Scientist: The target is an XRE family transcriptional regulator from Pseudoalteromonas, possibly just one domain of it.

Target sequence: MTDQEKKFEHMSIEDISSGLSANDVQFSDIAAAKGCSVSHVYNVAAGNSTSKHIATAICLSLGKTLTSVFGDKYTTRKKRGPKNREIRRQQIADAIKQGKPVPVPRMDHM

Starting minibinder: SENEEMERATAGIIRFARRNGISFITAALVAIRIMTENDGKKSWREIYKLVIRELRRILRARQ

Modelled complex:
Amino acid sequence: MTDQEKKFEHMSIEDISSGLSANDVQFSDIAAAKGCSVSHVYNVAAGNSTSKHIATAICLSLGKTLTSVFGDKYTTRKKRGPKNREIRRQQIADAIKQGKPVPVPRMDHM
Amino acid sequence: SENEEMERATAGIIRFARRNGISFITAALVAIRIMTENDGKKSWREIYKLVIRELRRILRARQ
Repeated sequence: MTDQEKKFEHMSIEDISSGLSANDVQFSDIAAAKGCSVSHVYNVAAGNSTSKHIATAICLSLGKTLTSVFGDKYTTRKKRGPKNREIRRQQIADAIKQGKPVPVPRMDHM
Repeated sequence: SENEEMERATAGIIRFARRNGISFITAALVAIRIMTENDGKKSWREIYKLVIRELRRILRARQ
């Protein structure tokens, strides 16, 4: 196992399922408490959907941190509007002044 | 940040449950109920305090 896999990888759905079973937790338990479908809980566990509430419940059920279960999925800051545009404008201006290619932008929601 | 507060709240609930012999599923079910009831209304720090208060109530009821 490499540090990169451990540091930034979402736990597999198999590992999450095994951990929950070891603690006598079913996805249906979480779904009932939240008031949502079992499929939705499964999809959050699998990384196919995003829910801070369900992700927190999965981590609590495992006795593990959000980072250890979901990697950096929940570390992304909320989208930033005009402030992020100003930072981007400065990056573009600096690149033009230096005669260098404009840096690749970060994802829009960051 | 909100995500740092979320991480701290999660870790704090785990620590409290472990120290007091509360199953992780009980802690998780209490937490998701409180989060759902207060969706968009309270900070993670406030959610944490409400969860701990409820877990303390459960402990007292077992005595």

Colleague: All the structures and outcomes here are computed rather than measured.

Scientist: Is phenylalanine in place of Met35, in the binder's second helix, a gain-of-affinity substitution?

Colleague: No, it reduces predicted affinity. Both side chains rest against the target's His53 and Thr56, so the contacts alone don't explain the loss. A rigid ring may fit there less comfortably than flexible methionine.

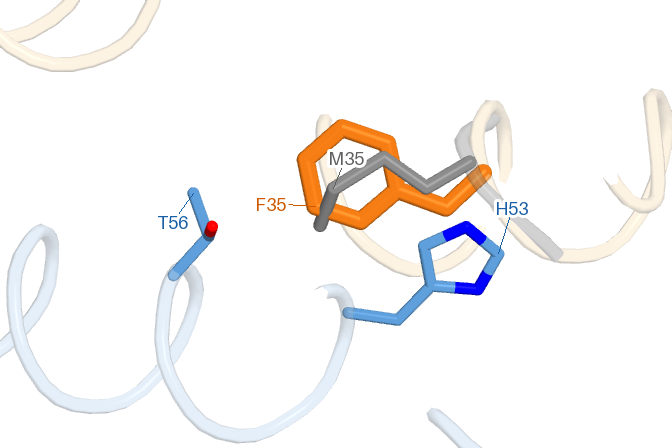
Phenylalanine in place of Met35 beside the target's His53 and Thr56, with the old side chain gray, the new one orange and target residues blue. Here and below, any dashes link polar atoms that lie close in one sampled model; a bond that most other predictions lack is treated as absent in the text.

Scientist: Does the mutant with tyrosine in place of Thr10, in the first helix, bind more tightly than the starting design?

Colleague: No, it is predicted to bind far less tightly. Threonine sits against the target's Leu60, whereas the mutant has no reliable docked arrangement. The large ring probably needs more room than this spot offers.

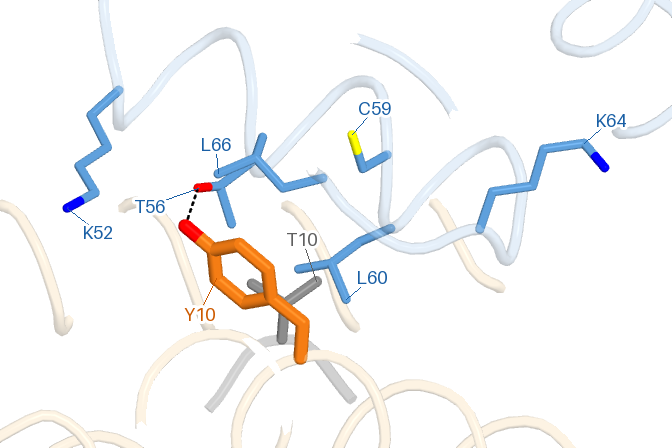
Tyrosine in place of Thr10, with the target's Thr56, Leu60 and Leu66.

Scientist: Do threonine in place of Ile14 and lysine in place of Arg18, both in the first helix, make a weaker binder?

Colleague: Yes, a far weaker one in the predictions. Ile14 covers the target's Leu60, Gly63 and Lys64, and Arg18 grazes Gly63, but neither replacement keeps a lasting contact. The binder shifts, gaining a hydrogen bond from its Asp39 to the target's His53, while its Asn3 and Met6 lose their packing on the target's Tyr74. I suspect the loss of isoleucine's hydrophobic bulk, though the substitutions can't be separated.

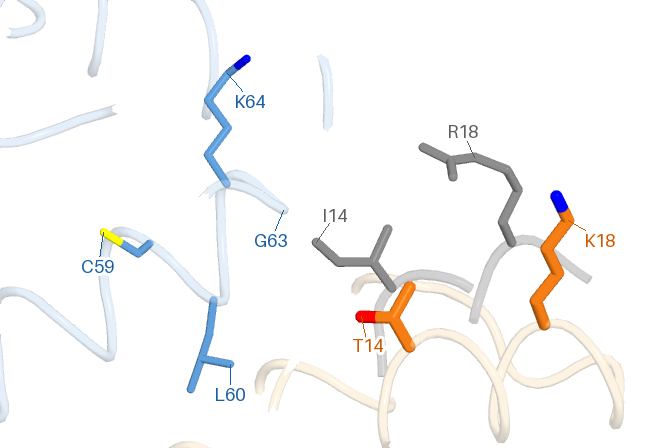
Threonine in place of Ile14 and lysine in place of Arg18, near the target's Leu60, Gly63 and Lys64.

Scientist: Does binding get worse or better with isoleucine in place of Phe24, in the second helix?

Colleague: Worse, the predictions say. Isoleucine keeps phenylalanine's contacts with the target's Ser61 and Gly63, and the binder's Trp44 even gains one with the target's Thr56. A broad, flat ring may simply cover these small residues better than a branched chain.

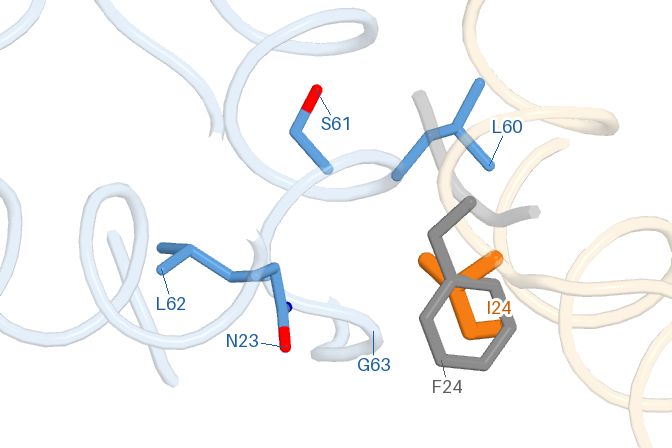
Isoleucine in place of Phe24, beside the target's Ser61 and Gly63.

Scientist: Does phenylalanine in place of Met6, in the first helix, damage the interface?

Colleague: Yes, predicted binding suffers badly. The ring keeps methionine's contacts with the target's Lys52, Leu66 and Tyr74, and adds Thr56. However, the binder's Thr10 trades the target's Leu60 for Leu66, and the binder's Ala28 leaves the target's Ser61. The ring seems to gain its place by disturbing the packing elsewhere.

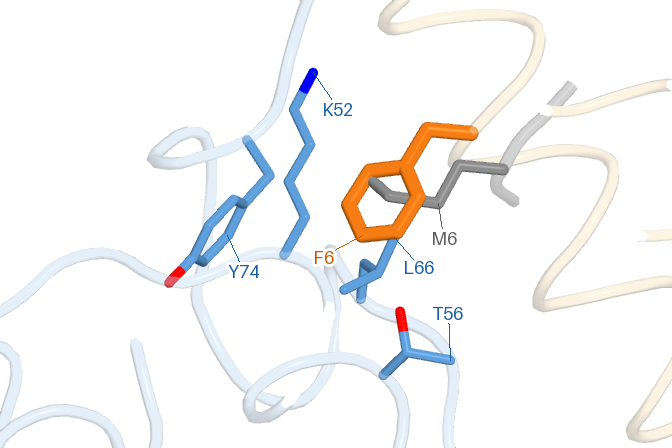
Phenylalanine in place of Met6, among the target's Lys52, Thr56, Leu66 and Tyr74.

Scientist: With threonine in place of Met35, does the mutant bind more tightly or more loosely than the best design so far?

Colleague: Far more loosely, as modelled. Methionine reaches the target's His53 and Thr56, while threonine only brushes His53, presumably because it is too short. The binder's Asn3 also loses its hydrogen bond to the target's Lys52, and new contacts from the binder's Asp39 and Trp44 don't compensate.

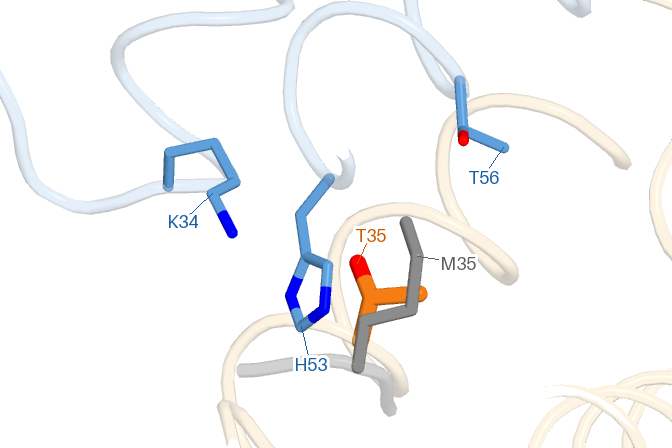
Threonine in place of Met35, with the target's Lys34, His53 and Thr56.

Scientist: Is glycine in place of Ala27, in the second helix, a gain-of-affinity substitution?

Colleague: No, predicted affinity falls sharply, and the binder can't be placed with confidence. Alanine hardly meets the target's Leu60, so that contact explains little. Glycine may loosen the helix or leave a gap within the binder.

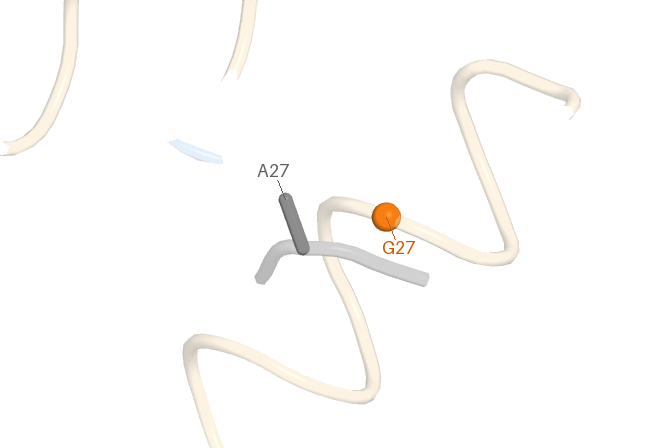
Glycine in place of Ala27, with no target residue close enough to be drawn.

Scientist: Does the mutant with glutamine in place of Ile32, also in the second helix, bind more tightly than the best design so far?

Colleague: No, far less tightly by prediction. Glutamine retains isoleucine's contacts with the target's Ala33, Lys34 and Ala57, and adds a hydrogen bond to the backbone of Ile30. That bond probably can't repay the cost of burying a polar amide in largely nonpolar surroundings.

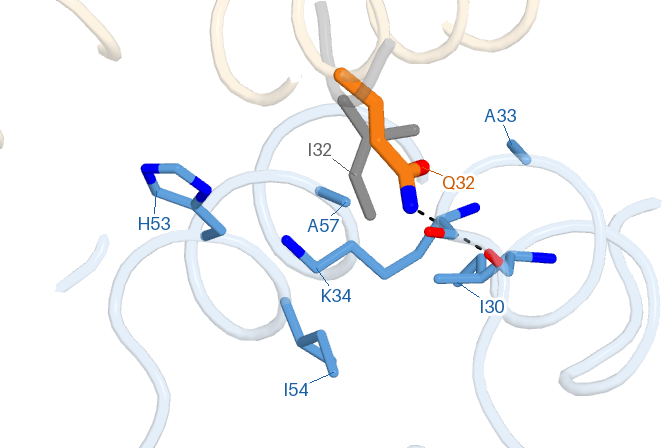
Glutamine in place of Ile32, among the target's Ile30, Ala33, Lys34 and Ala57.

Scientist: Do methionine in place of Glu7, in the first helix, and glutamate in place of Ala31, in the second, make a weaker binder?

Colleague: Yes, it is expected to be much weaker, and no convincing complex emerges. Glu7 only skims the target's Thr65, Leu66 and Thr67, and Ala31 skims Leu60. A larger, charged side chain near that leucine is a plausible cause, but neither substitution appears alone.

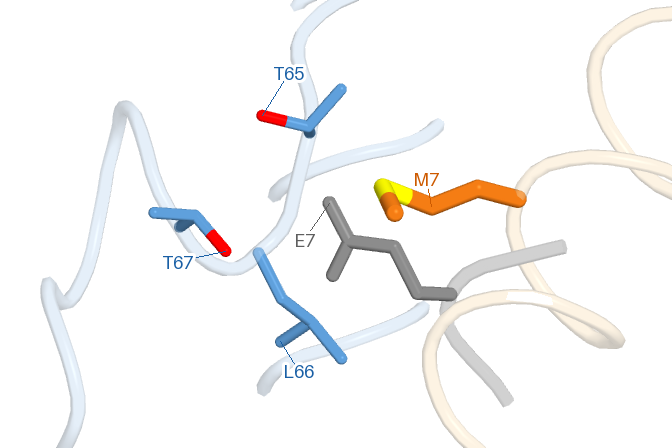
Methionine in place of Glu7, near the target's Thr65, Leu66 and Thr67.

Scientist: Does binding get worse or better with methionine in place of Ile25, in the second helix?

Colleague: Better, according to the predictions, so this becomes the best design so far. Both residues lie against the target's Val25, and farther away the binder's Trp44 gains contact with the target's Thr56. Flexible methionine may settle more easily against the loop carrying Val25, though the contacts leave the reason open.

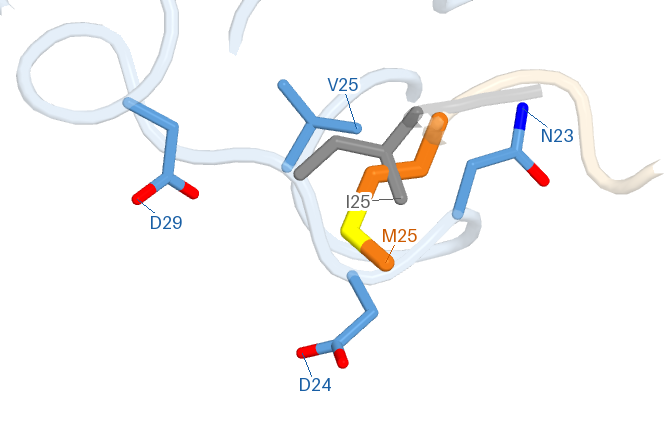
Methionine in place of Ile25, beside the target's Asp24 and Val25.

Scientist: With Met25 kept, do threonine in place of Asn3 and arginine in place of Met6, both in the first helix, damage the interface?

Colleague: Yes, modelled binding suffers. Threonine keeps asparagine's hydrogen bond to the backbone of the target's Tyr74 and reaches Thr75 and Thr76, but loses the bond to Lys52. Arginine preserves methionine's packing on Lys52 and Leu66 and bonds to the Tyr74 backbone, yet brings a positive charge close to Lys52. Neither new residue packs against Tyr74 as before. Repulsion and lost packing may outweigh the new bonds, though either substitution could be responsible.

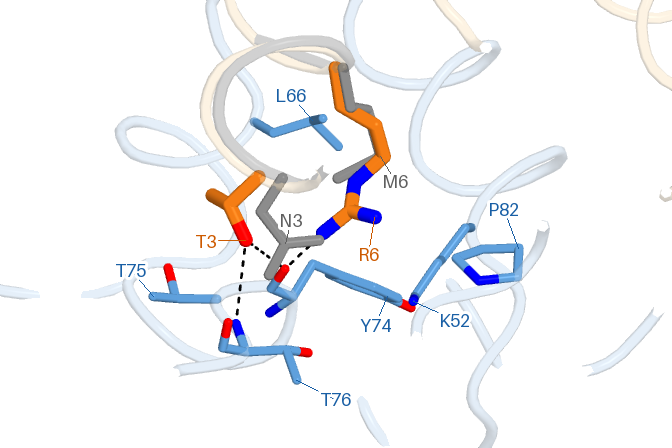
Threonine in place of Asn3 and arginine in place of Met6, near the target's Lys52, Tyr74 and Thr76, with the old binder laid onto the new pose.

Scientist: With leucine in place of Ile32, does the mutant bind more tightly or more loosely than the best design so far?

Colleague: Neither; it is predicted to bind about as well, and isoleucine stays. Leucine holds the target's Ala33, Lys34 and Ala57 and also meets Ile30 and His53. Taken with glutamine, this suggests that hydrophobic character matters more here than exact branching.

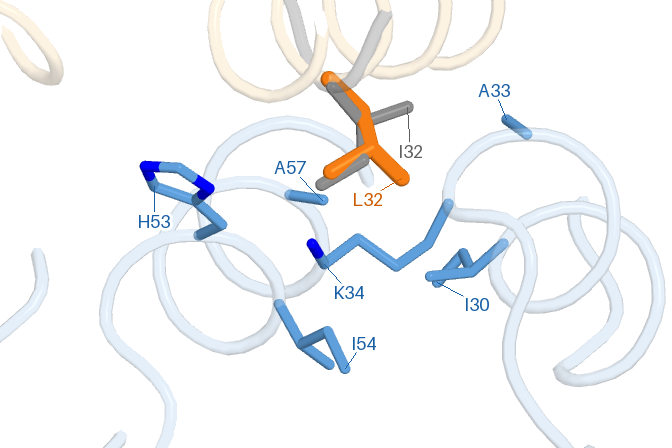
Leucine in place of Ile32, among the target's Ile30, Ala33, Lys34, His53 and Ala57.

Scientist: Is glutamine in place of Met35 a gain-of-affinity substitution?

Colleague: No, computed affinity drops steeply. Glutamine keeps the target's His53 but loses Thr56, and the binder's Ala28 comes away from the target's Ser61. Alongside phenylalanine and threonine, this suggests the site prefers length, flexibility and a nonpolar tip together.

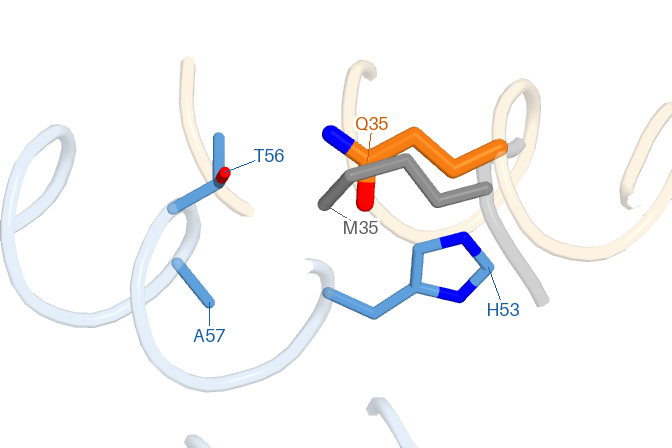
Glutamine in place of Met35, with the target's His53, Thr56 and Ala57.

Scientist: Does the mutant with serine in place of Glu7, in the first helix, and phenylalanine in place of Leu55, in the third, bind more tightly than the best design so far?

Colleague: Yes, more tightly in the predictions, and both substitutions carry forward. By this stage Glu7 packs against the target's Leu66 and Thr75 and hydrogen-bonds to Thr67, whereas serine just grazes Leu66. Neither residue at binder position 55 stays in touch with the target. The binder's Leu29 gains the target's Asp29, while its Thr10 loses the target's Leu60. These contacts don't explain the gain, and neither substitution can take sole credit.

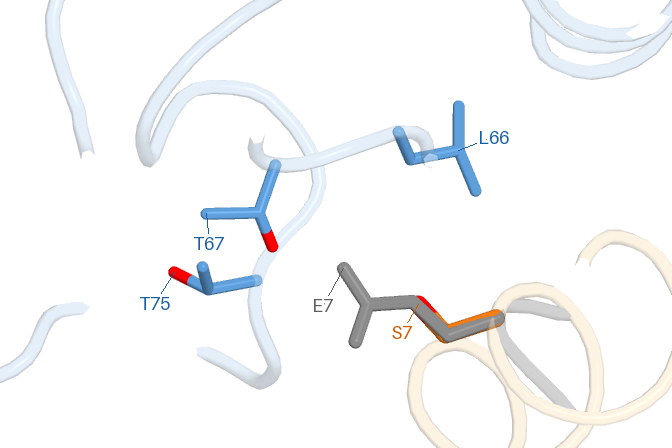
Serine in place of Glu7, near the target's Leu66, Thr67 and Thr75.

Scientist: Does phenylalanine in place of Leu29, in the second helix, make a weaker binder?

Colleague: Yes, the predictions make it far weaker. Leucine lies against the target's Asp29, but with phenylalanine the binder's placement becomes uncertain. The ring may be too bulky to sit against that target helix.

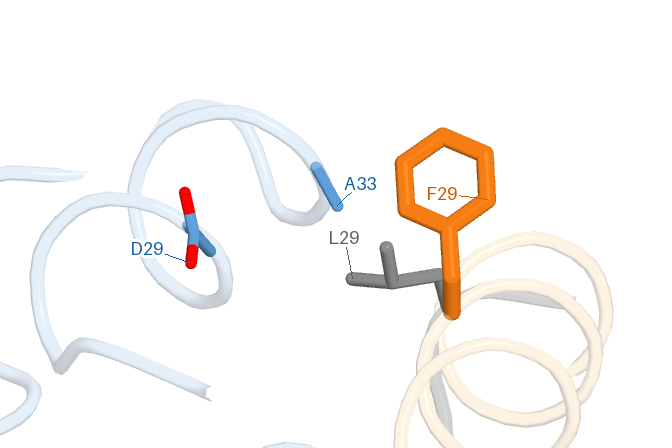
Phenylalanine in place of Leu29, near the target's Asp29 and Ala33, with the mutant laid onto the earlier design's pose.

Scientist: Does binding get worse or better with glycine in place of Ala28, in the second helix?

Colleague: Better, as computed, and glycine is kept. Alanine presses on the target's Leu60 and Ser61, while glycine only lightly meets them and Ala57. Meanwhile the binder's Thr10 regains the target's Leu60, its Leu29 reaches the target's Ile30, and its Ile32 reaches the target's His53. Removing the methyl group may let the helices sit closer.

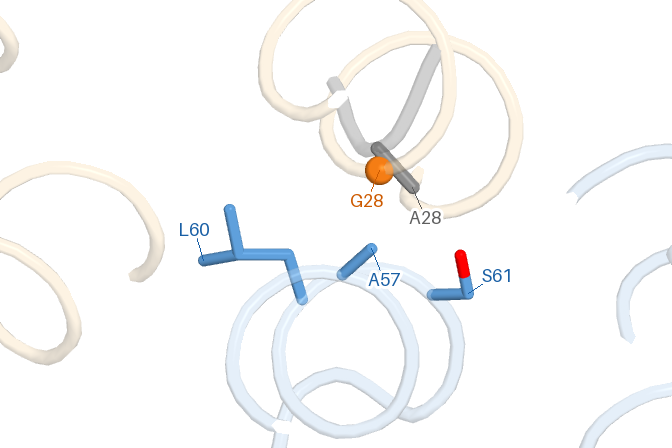
Glycine in place of Ala28, facing the target's Ala57, Leu60 and Ser61.

Scientist: Which design is best overall?

Colleague: That last mutant, which combines Ser7, Met25, Gly28 and Phe55. It is predicted to bind far better than the starting design, with a confidently modelled interface.

Final sequence: SENEEMSRATAGIIRFARRNGISFMTAGLVAIRIMTENDGKKSWREIYKLVIREFRRILRARQ

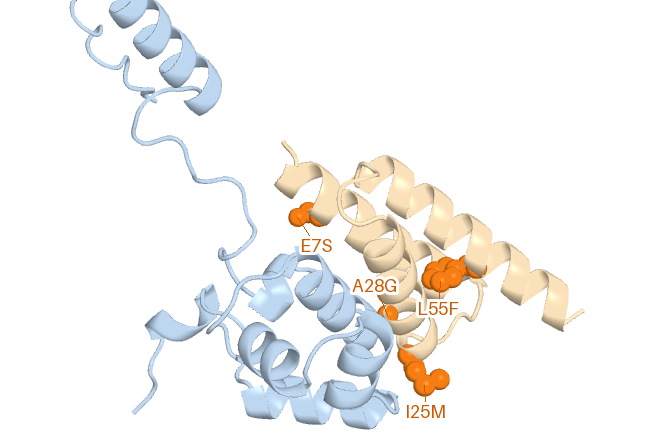
The whole final complex, with the target pale blue, the binder pale orange and side chains that differ from the start as orange spheres.

Scientist: So what does this target want from a binder?

Colleague: The predictions favor close, mostly nonpolar packing along the target's helix from Lys52 to Ser61. On the binder's first helix, Thr10, Ile13 and Ile14 gather around the target's Leu60, and flexible Met6 meets its Lys52, Leu66 and Tyr74. The binder's Glu2 forms a salt bridge with that lysine, and its Asn3 adds a hydrogen bond.

On the binder's second helix, they favor an aromatic ring at 24, methionine at 25 and 35, leucine at 29, and isoleucine or leucine at 32. Glycine suits 28, but 27 does better with alanine. From the third helix, Trp44 covers the target's Lys52, His53 and Thr56.

They disfavor aromatic rings at binder positions 6, 10, 29 and 35, and polar side chains at 32 and 35. More tentatively, since the evidence comes from paired substitutions, they argue against a small polar residue at 14, a charge at 31 and a positive charge beside the target's Lys52.